# Designing a minibinder for Enhancer of rudimentary homolog

The surface this binder covers is mostly β-sheet, with aliphatic side chains and tyrosines lying among acidic residues and exposed backbone. It belongs to Enhancer of rudimentary homolog from the Closterium peracerosum-strigosum-littorale complex.

Target sequence: MNGHTILLLQTAPQKSSCTYIEYPSTAEAIDGLCALFERRLKEMNPGVKNITYDISELYQFMESLPDLTALVLDESICAYVPFDRKRLKELAYQRLSKLAGVQ

Starting binder, 79 residues: QKISNPKSKANQLLWFLKDMGVVRELLSKIKPSLMEKIFTDEDFDRLMEAKTPKEAVEIFAELIEKYEDKIEAEAAAEQ

Structure prediction before any mutation:
């Protein structure tokens, strides 16, 4: 599934932190989610030029958010399908494995 | 990619629909960015006053029908 994707995220306990981000594809949404995590890592580690992390750290970030959901357009049924954190972790693993050349 | 303004009516509606469990039925008919261009503040408020999933679906269908020509025109203009 790689359709238009809306990432819904709540970054703090307050409802005022509830936002969304539109992406043209699910792959781009996963890249965007990783980029949000990597930006947080850079903020916590100023002066580090090359950020590296184990995928379990990405998973911990995703679990730390009060809410995280993706709405993925499935064109075969003309509807957005909600993906929870478990599904998003699977997609992130597949995406990062593909970029690293690991099967 | 641009993070939505938390105070925008489209953002509030999207989270409302997600919490109400009807996002699947409704969102594929009009994207959030297009809702911002077409729906009035009164339309958003009316939707978010829905007390049941059925009521939300009925109001949304009414709005889509009301703005059908404008939605089609805005979608064509994006080409």
């Amino acid at each position: 599934m790689n359709g238009h994707t809306i990432l819904l995220l709540q970054t703090a306990p307050q409802k005022s932190s509830c936002t969304y981000i539109e992406y043209p594809s699910t792959a781009e949404a996963i890249d965007g989610l990783c980029a949000l995590f990597e930006r947080r890592l850079k903020e916590m580690n100023p002066g580090v030029k090359n950020i590296t992390y184990d995928i379990s750290e990405l998973y911990q970030f995703m679990e730390s958010l009060p809410d995280l959901t993706a709405l993925v357009l499935d064109e075969s049924i003309c509807a957005y399908v909600p993906f929870d954190r478990k599904r998003l972790k699977e997609l992130a693993y597949q995406r990062l494995s593909k970029l690293a050349g690991v099967q | 990619q641009k993070i939505s303004n938390p105070k925008s009516k489209a953002n509030q509606l999207l989270w409302f629909l997600k919490d109400m469990g009807v996002v699947r039925e409704l969102l594929s008919k009009i994207k959030p960015s297009l809702m911002e261009k077409i729906f009035t503040d009164e339309d958003f408020d009316r939707l978010m006053e829905a007390k049941t999933p059925k009521e939300a679906v009925e109001i949304f269908a009414e709005l889509i029908e009301k703005y059908e020509d404008k939605i089609e025109a805005e979608a064509a203009a994006e080409q």

Every structure and outcome here comes from computational prediction, with nothing measured at the bench. Each variant is compared with its parent, the best design up to that point.

## 1. Positions 10 and 23

With glycine in place of Ala10 and alanine in place of Val23, predicted affinity is essentially unchanged, and the parent stays. Position 10, in helix 1, gives up a glancing contact with target Tyr20, while position 23, in helix 2, now only grazes target Leu71. Binder Arg24 gains contact with target Tyr80, which may compensate.

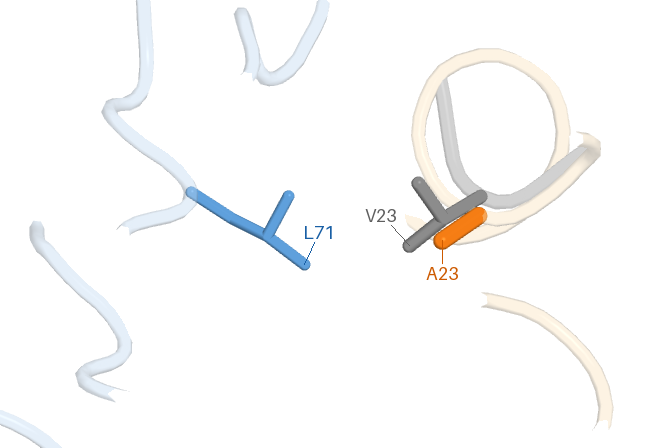
Alanine (new, orange) in place of Val23 (old, gray), beside target Leu71 (blue). These views use one predicted model apiece and draw its polar contacts as dashes; the discussion ignores those that don't recur across predictions.

## 2. Positions 1, 4 and 27

Lysine in place of Gln1, tryptophan in place of Ser4 and phenylalanine in place of Leu27 come out level in the prediction and are not kept. In the opening loop, Trp4 rests on target Thr19 but lacks serine's hydrogen bonds to target Tyr20, and Lys1 leaves target Ile21 and Tyr23. Phe27 still meets target Tyr80. New hydrogen bonds from binder Ser33 to target Glu22 may offset the losses.

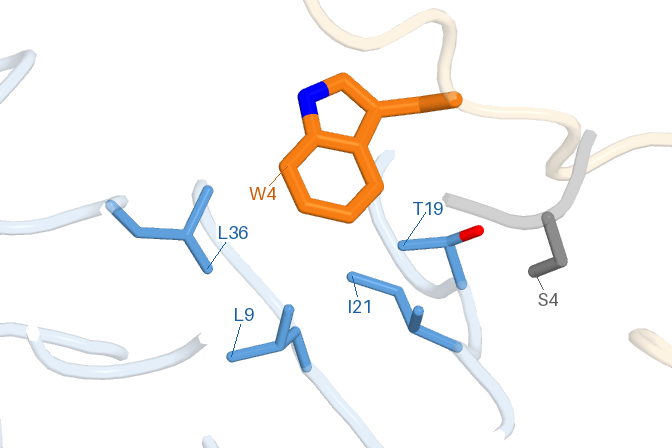
Tryptophan in place of Ser4 near target Thr19 and Ile21, with the parent laid onto the new pose.

## 3. Position 18

Arginine in place of Lys18 leaves the modelled interface about as good as before, so the parent stands. This helix 1 position keeps its contact with target Leu8 and its salt bridge to target Asp67, and now hydrogen-bonds to target Thr69. Either long, positive side chain seems to serve.

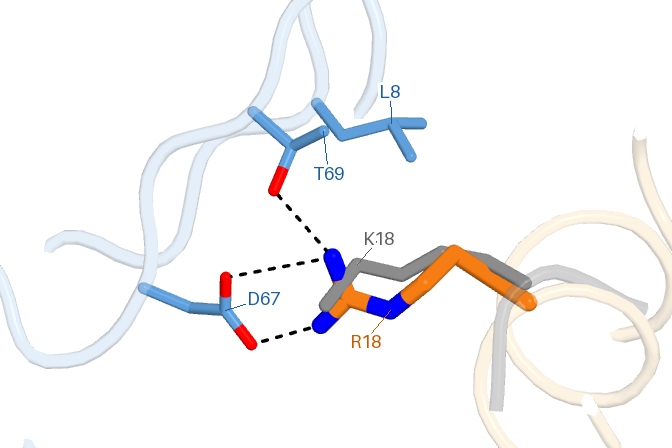
Arginine in place of Lys18, with target Leu8, Asp67 and Thr69.

## 4. Positions 4, 11 and 18

This variant has alanine in place of Ser4, methionine in place of Asn11 and arginine in place of Lys18. Predicted affinity decreases, and no reliable binding arrangement emerges. In the parent, Ser4 and Asn11 hydrogen-bond to the target backbone at Tyr20 and Cys18, respectively. Since arginine alone is tolerated, losing these polar side chains is the likelier cause.

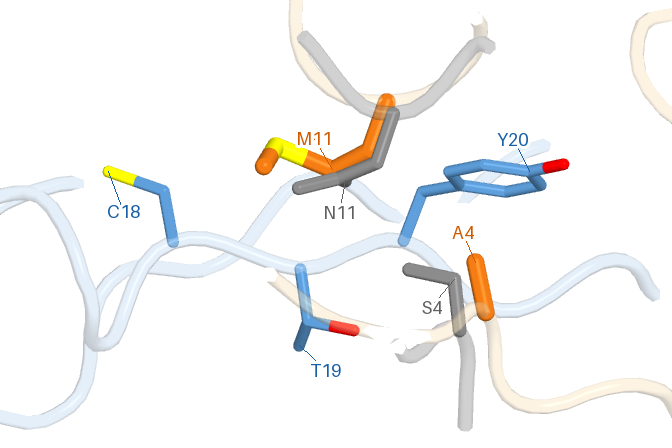
Methionine in place of Asn11 and alanine in place of Ser4, by target Cys18, Thr19 and Tyr20.

## 5. Position 15

With valine in place of Trp15, the design is expected to be a weaker binder, and its placement becomes uncertain. The parent's tryptophan reaches from helix 1 to target Leu8, Leu9, Gln10, Cys18 and Asp67, and hydrogen-bonds to the backbone of target Thr19. Valine's side chain cannot form that bond and is probably too small for the space.

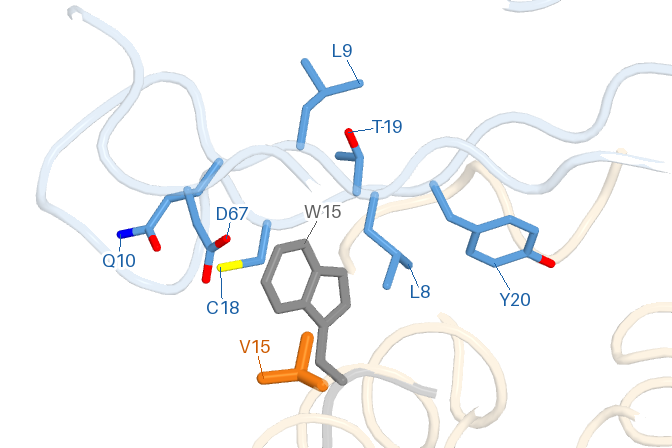
Valine in place of Trp15, laid onto the parent's pose, near target Leu8, Cys18 and Thr19.

## 6. Position 15

Tyrosine in place of Trp15 makes little difference to predicted affinity, and tryptophan stays. Tyrosine lies against target Leu8, Cys18 and Thr19 and hydrogen-bonds to the target backbone at Leu9 and Thr19. Set beside valine, this suggests that the site suits an aromatic ring bearing a hydrogen-bond donor.

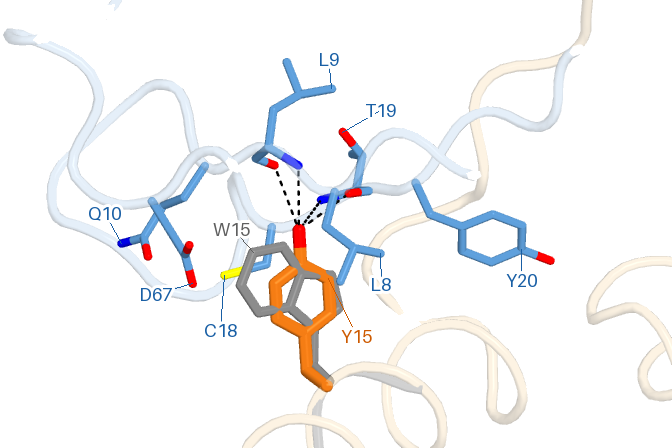
Tyrosine in place of Trp15, among target Leu8, Leu9, Cys18 and Thr19.

## 7. Positions 14 and 18

Given isoleucine in place of Leu14 and arginine in place of Lys18, the modelled interface improves, making this the new parent. Ile14, in helix 1, keeps target Tyr20 but releases target Leu8, while Arg18 retains the salt bridge. Binder Arg24 now reaches target Pro82, and binder Pro32 and Ser33 engage target Glu22. Arginine alone changes little, so the gain probably comes from isoleucine or the pairing.

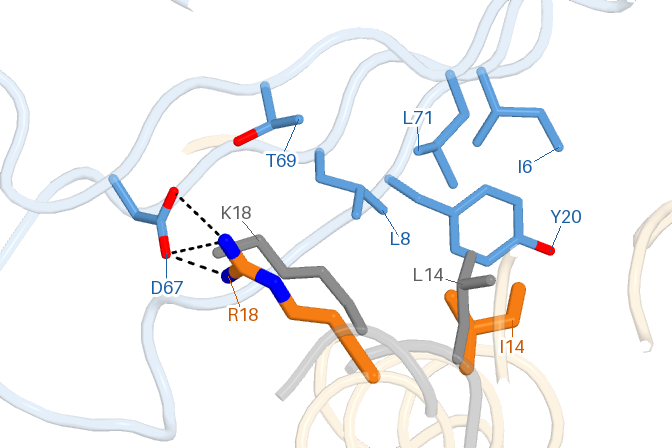
Isoleucine in place of Leu14 and arginine in place of Lys18, with target Leu8, Tyr20 and Asp67.

## 8. Positions 15, 32 and 33

Isoleucine in place of Trp15, with valine in place of both Pro32 and Ser33, comes out far behind in the prediction. The variant cannot be placed with confidence. It lacks the aromatic ring and alters two helix 3 residues: Pro32, which sits against target Ile6, Tyr20 and Glu22, and Ser33, which hydrogen-bonds to that glutamate. Any of these could contribute.

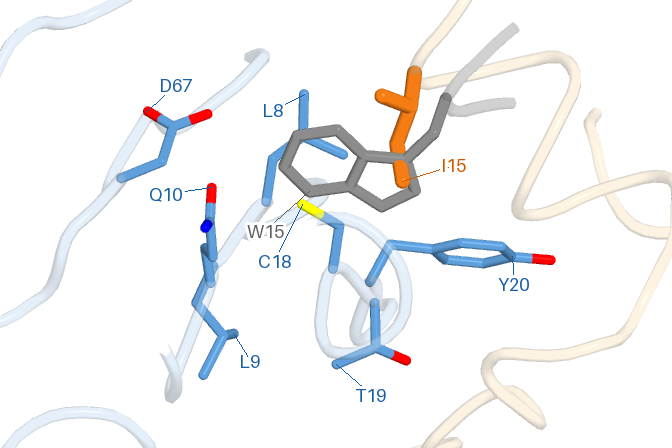
Isoleucine in place of Trp15, near target Leu8, Cys18 and Asp67.

## 9. Positions 11, 18 and 32

With tyrosine in place of Asn11, alanine in place of Arg18 and valine in place of Pro32, predicted affinity decreases sharply. There is no trustworthy complex to inspect. The mutations remove the charge that pairs with target Asp67 and may disturb contacts around target Tyr20, but their effects cannot be separated.

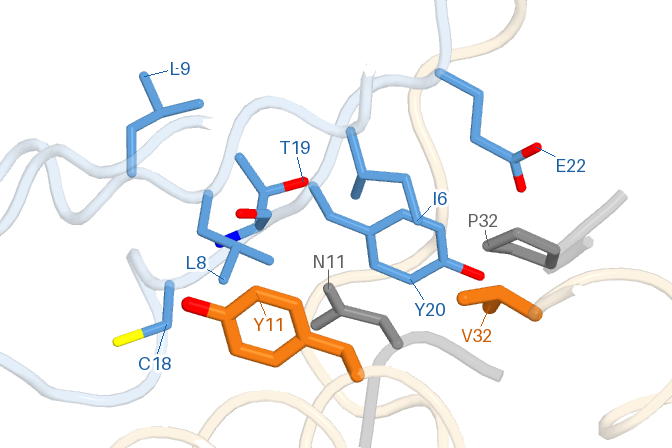
Tyrosine in place of Asn11 and valine in place of Pro32, with target Cys18, Tyr20 and Glu22.

## 10. Position 23

Leucine in place of Val23 is expected to give a stronger binder and is carried forward. The parent's valine only skims target Leu71, whereas leucine settles against both target Leu8 and Leu71. Its extra carbon, with the branch farther from the backbone, seems to fit this nonpolar patch.

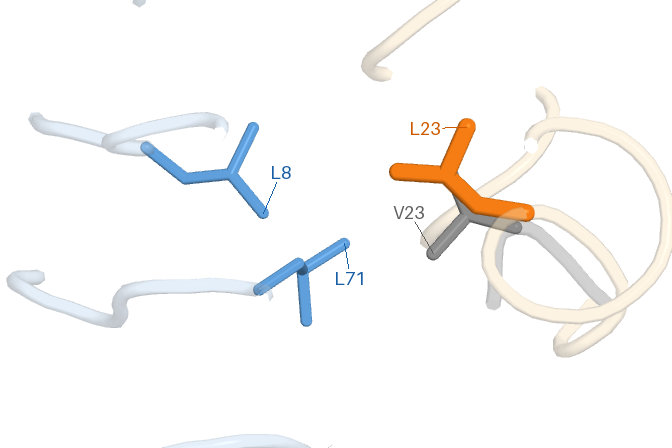
Leucine in place of Val23, beside target Leu8 and Leu71.

## 11. Positions 11 and 32

With valine in place of Asn11 and asparagine in place of Pro32, the modelled interface deteriorates severely, leaving the binder's position unresolved. Valine lacks an amide to offer the backbone of target Cys18, and asparagine may be too polar for proline's seat by target Ile6 and Tyr20. Either mismatch could be responsible.

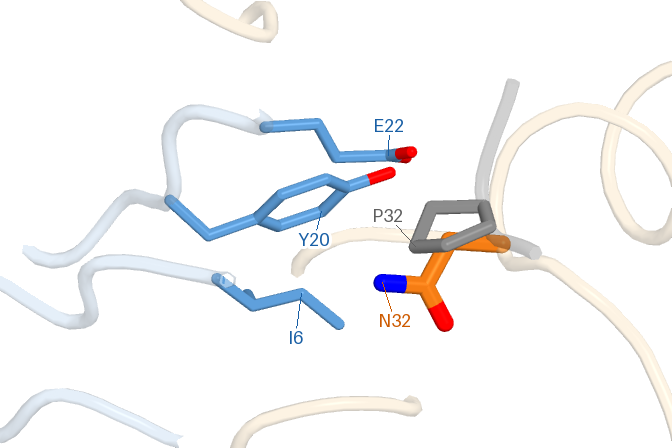
Asparagine in place of Pro32, near target Ile6, Tyr20 and Glu22.

## 12. Positions 2 and 23

Arginine in place of Lys2 and methionine in place of Leu23 yield a much weaker predicted binder. Arg2, in the opening loop, remains marginal to the interface, and Met23 still meets target Leu8 and Leu71. Binder Arg24 trades target Leu71 for target Tyr80. These modest shifts do not explain so large a drop.

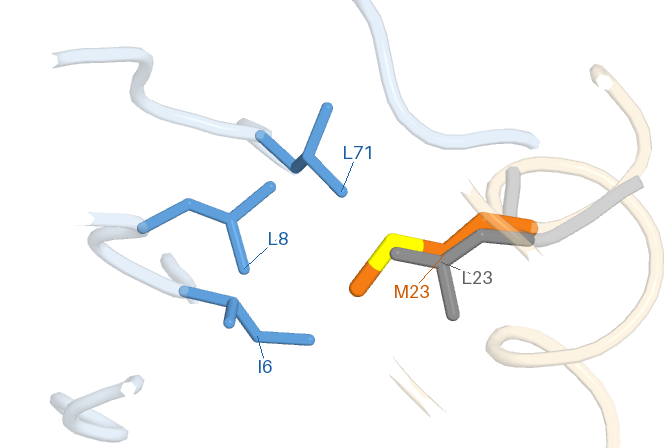
Methionine in place of Leu23, with target Ile6, Leu8 and Leu71.

## 13. Position 23

The sole mutation is isoleucine in place of Leu23, and predicted affinity decreases greatly. Ile23 keeps target Leu71 but loses target Leu8, and binder Arg24 parts from target Leu71. The two side chains are isomers, so shape is the likely issue: isoleucine, like valine, branches next to the backbone.

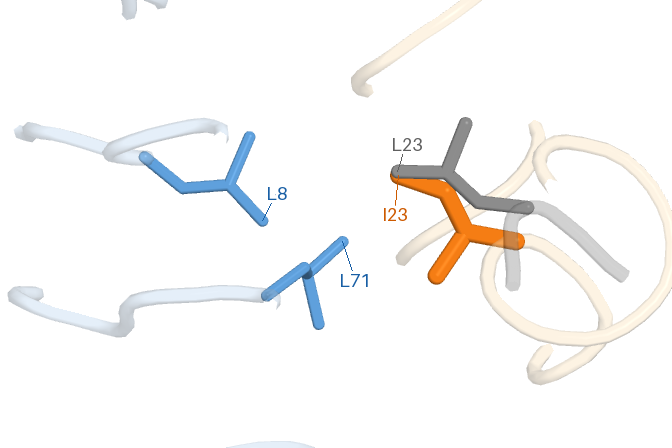
Isoleucine in place of Leu23, beside target Leu8 and Leu71.

## 14. Positions 3, 31 and 36

Tyrosine in place of Ile3, isoleucine in place of Lys31 and valine in place of Glu36 come out ahead in the prediction, and all are kept. Tyr3 holds target Thr19 and Ile21 and extends to Leu36 on a target helix. Ile31, in the loop before helix 3, touches target Glu22 as well as target His4. Binder Val36 gives up glutamate's hydrogen bond to target Tyr20. Broader packing may outweigh that loss, though no single mutation can be credited.

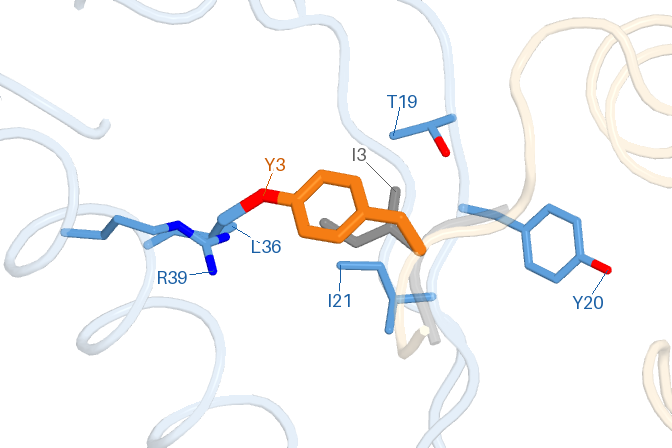
Tyrosine in place of Ile3, with target Thr19, Ile21 and Leu36.

## 15. Positions 10, 14 and 27

This variant combines valine in place of Ala10, arginine in place of Ile14 and valine in place of Leu27. The modelled interface deteriorates badly, and its geometry is unreliable. Arginine may bury a charge where Ile14 meets target Tyr20, and Val27 may be too short to span target Ile6, Leu71 and Tyr80 as leucine does from helix 2.

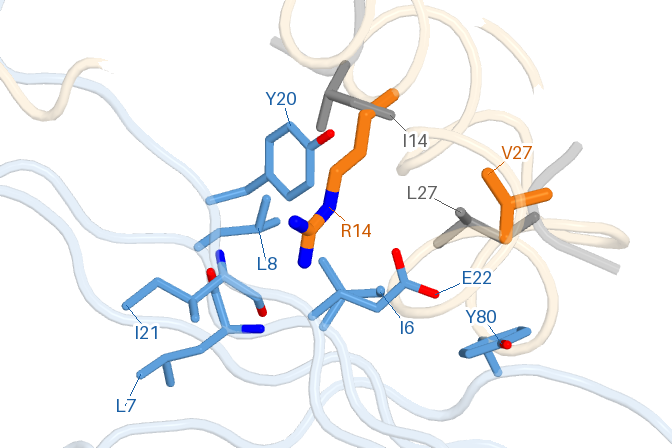
Valine in place of Leu27 and arginine in place of Ile14, laid onto the parent's pose, near target Ile6, Tyr20 and Tyr80.

## 16. Positions 10 and 18

Valine in place of Ala10 and aspartate in place of Arg18 put the variant behind in the prediction. Val10 makes fuller contact with target Tyr20, but Asp18 loses the salt bridge to target Asp67 and the hydrogen bond to target Thr69. Charge reversal beside an acidic residue is the plausible cause, although it is not tested alone.

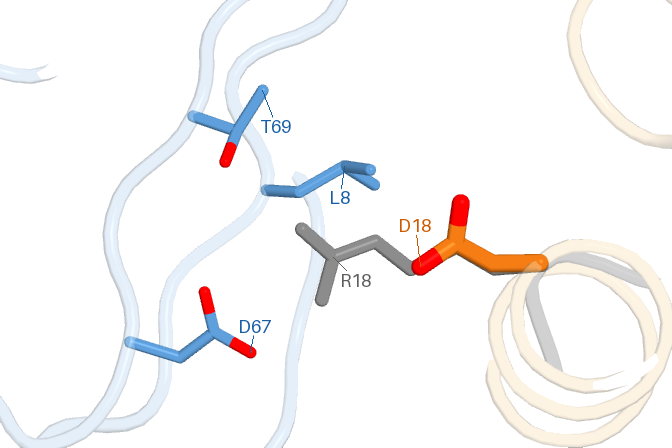
Aspartate in place of Arg18, with target Leu8, Asp67 and Thr69.

## What the target asks of a binder

The best design is variant 14, which also carries the mutations of variants 7 and 10 and is predicted to bind far more strongly than the start.

Final sequence: QKYSNPKSKANQLIWFLRDMGVLRELLSKIIPSLMVKIFTDEDFDRLMEAKTPKEAVEIFAELIEKYEDKIEAEAAAEQ

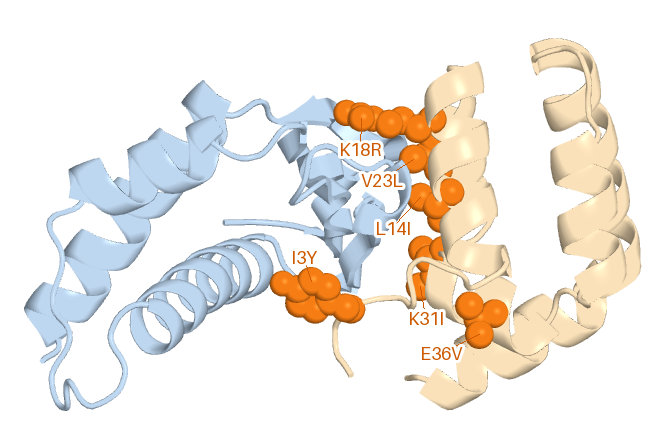
The final complex, with the target pale blue, the binder pale orange and side chains that differ from the start as orange spheres.

In binder helix 1, the predictions favor a hydrogen-bonding aromatic at 15, a positive side chain at 18 facing target Asp67, and isoleucine at 14 against target Tyr20. In helix 2 they favor leucine at 23, across target Leu8 and Leu71. Combined mutations give less direct support for binder Ser4 and Asn11 along the target backbone, Ser33 beside target Glu22, and packing by binder Tyr3, Leu27, Ile31 and Pro32.

They disfavor a small aliphatic side chain at 15 and isoleucine at 23. More tentatively, they argue against methionine at 23, an acid at 18, a positive charge at 14 and losing the amide at 11.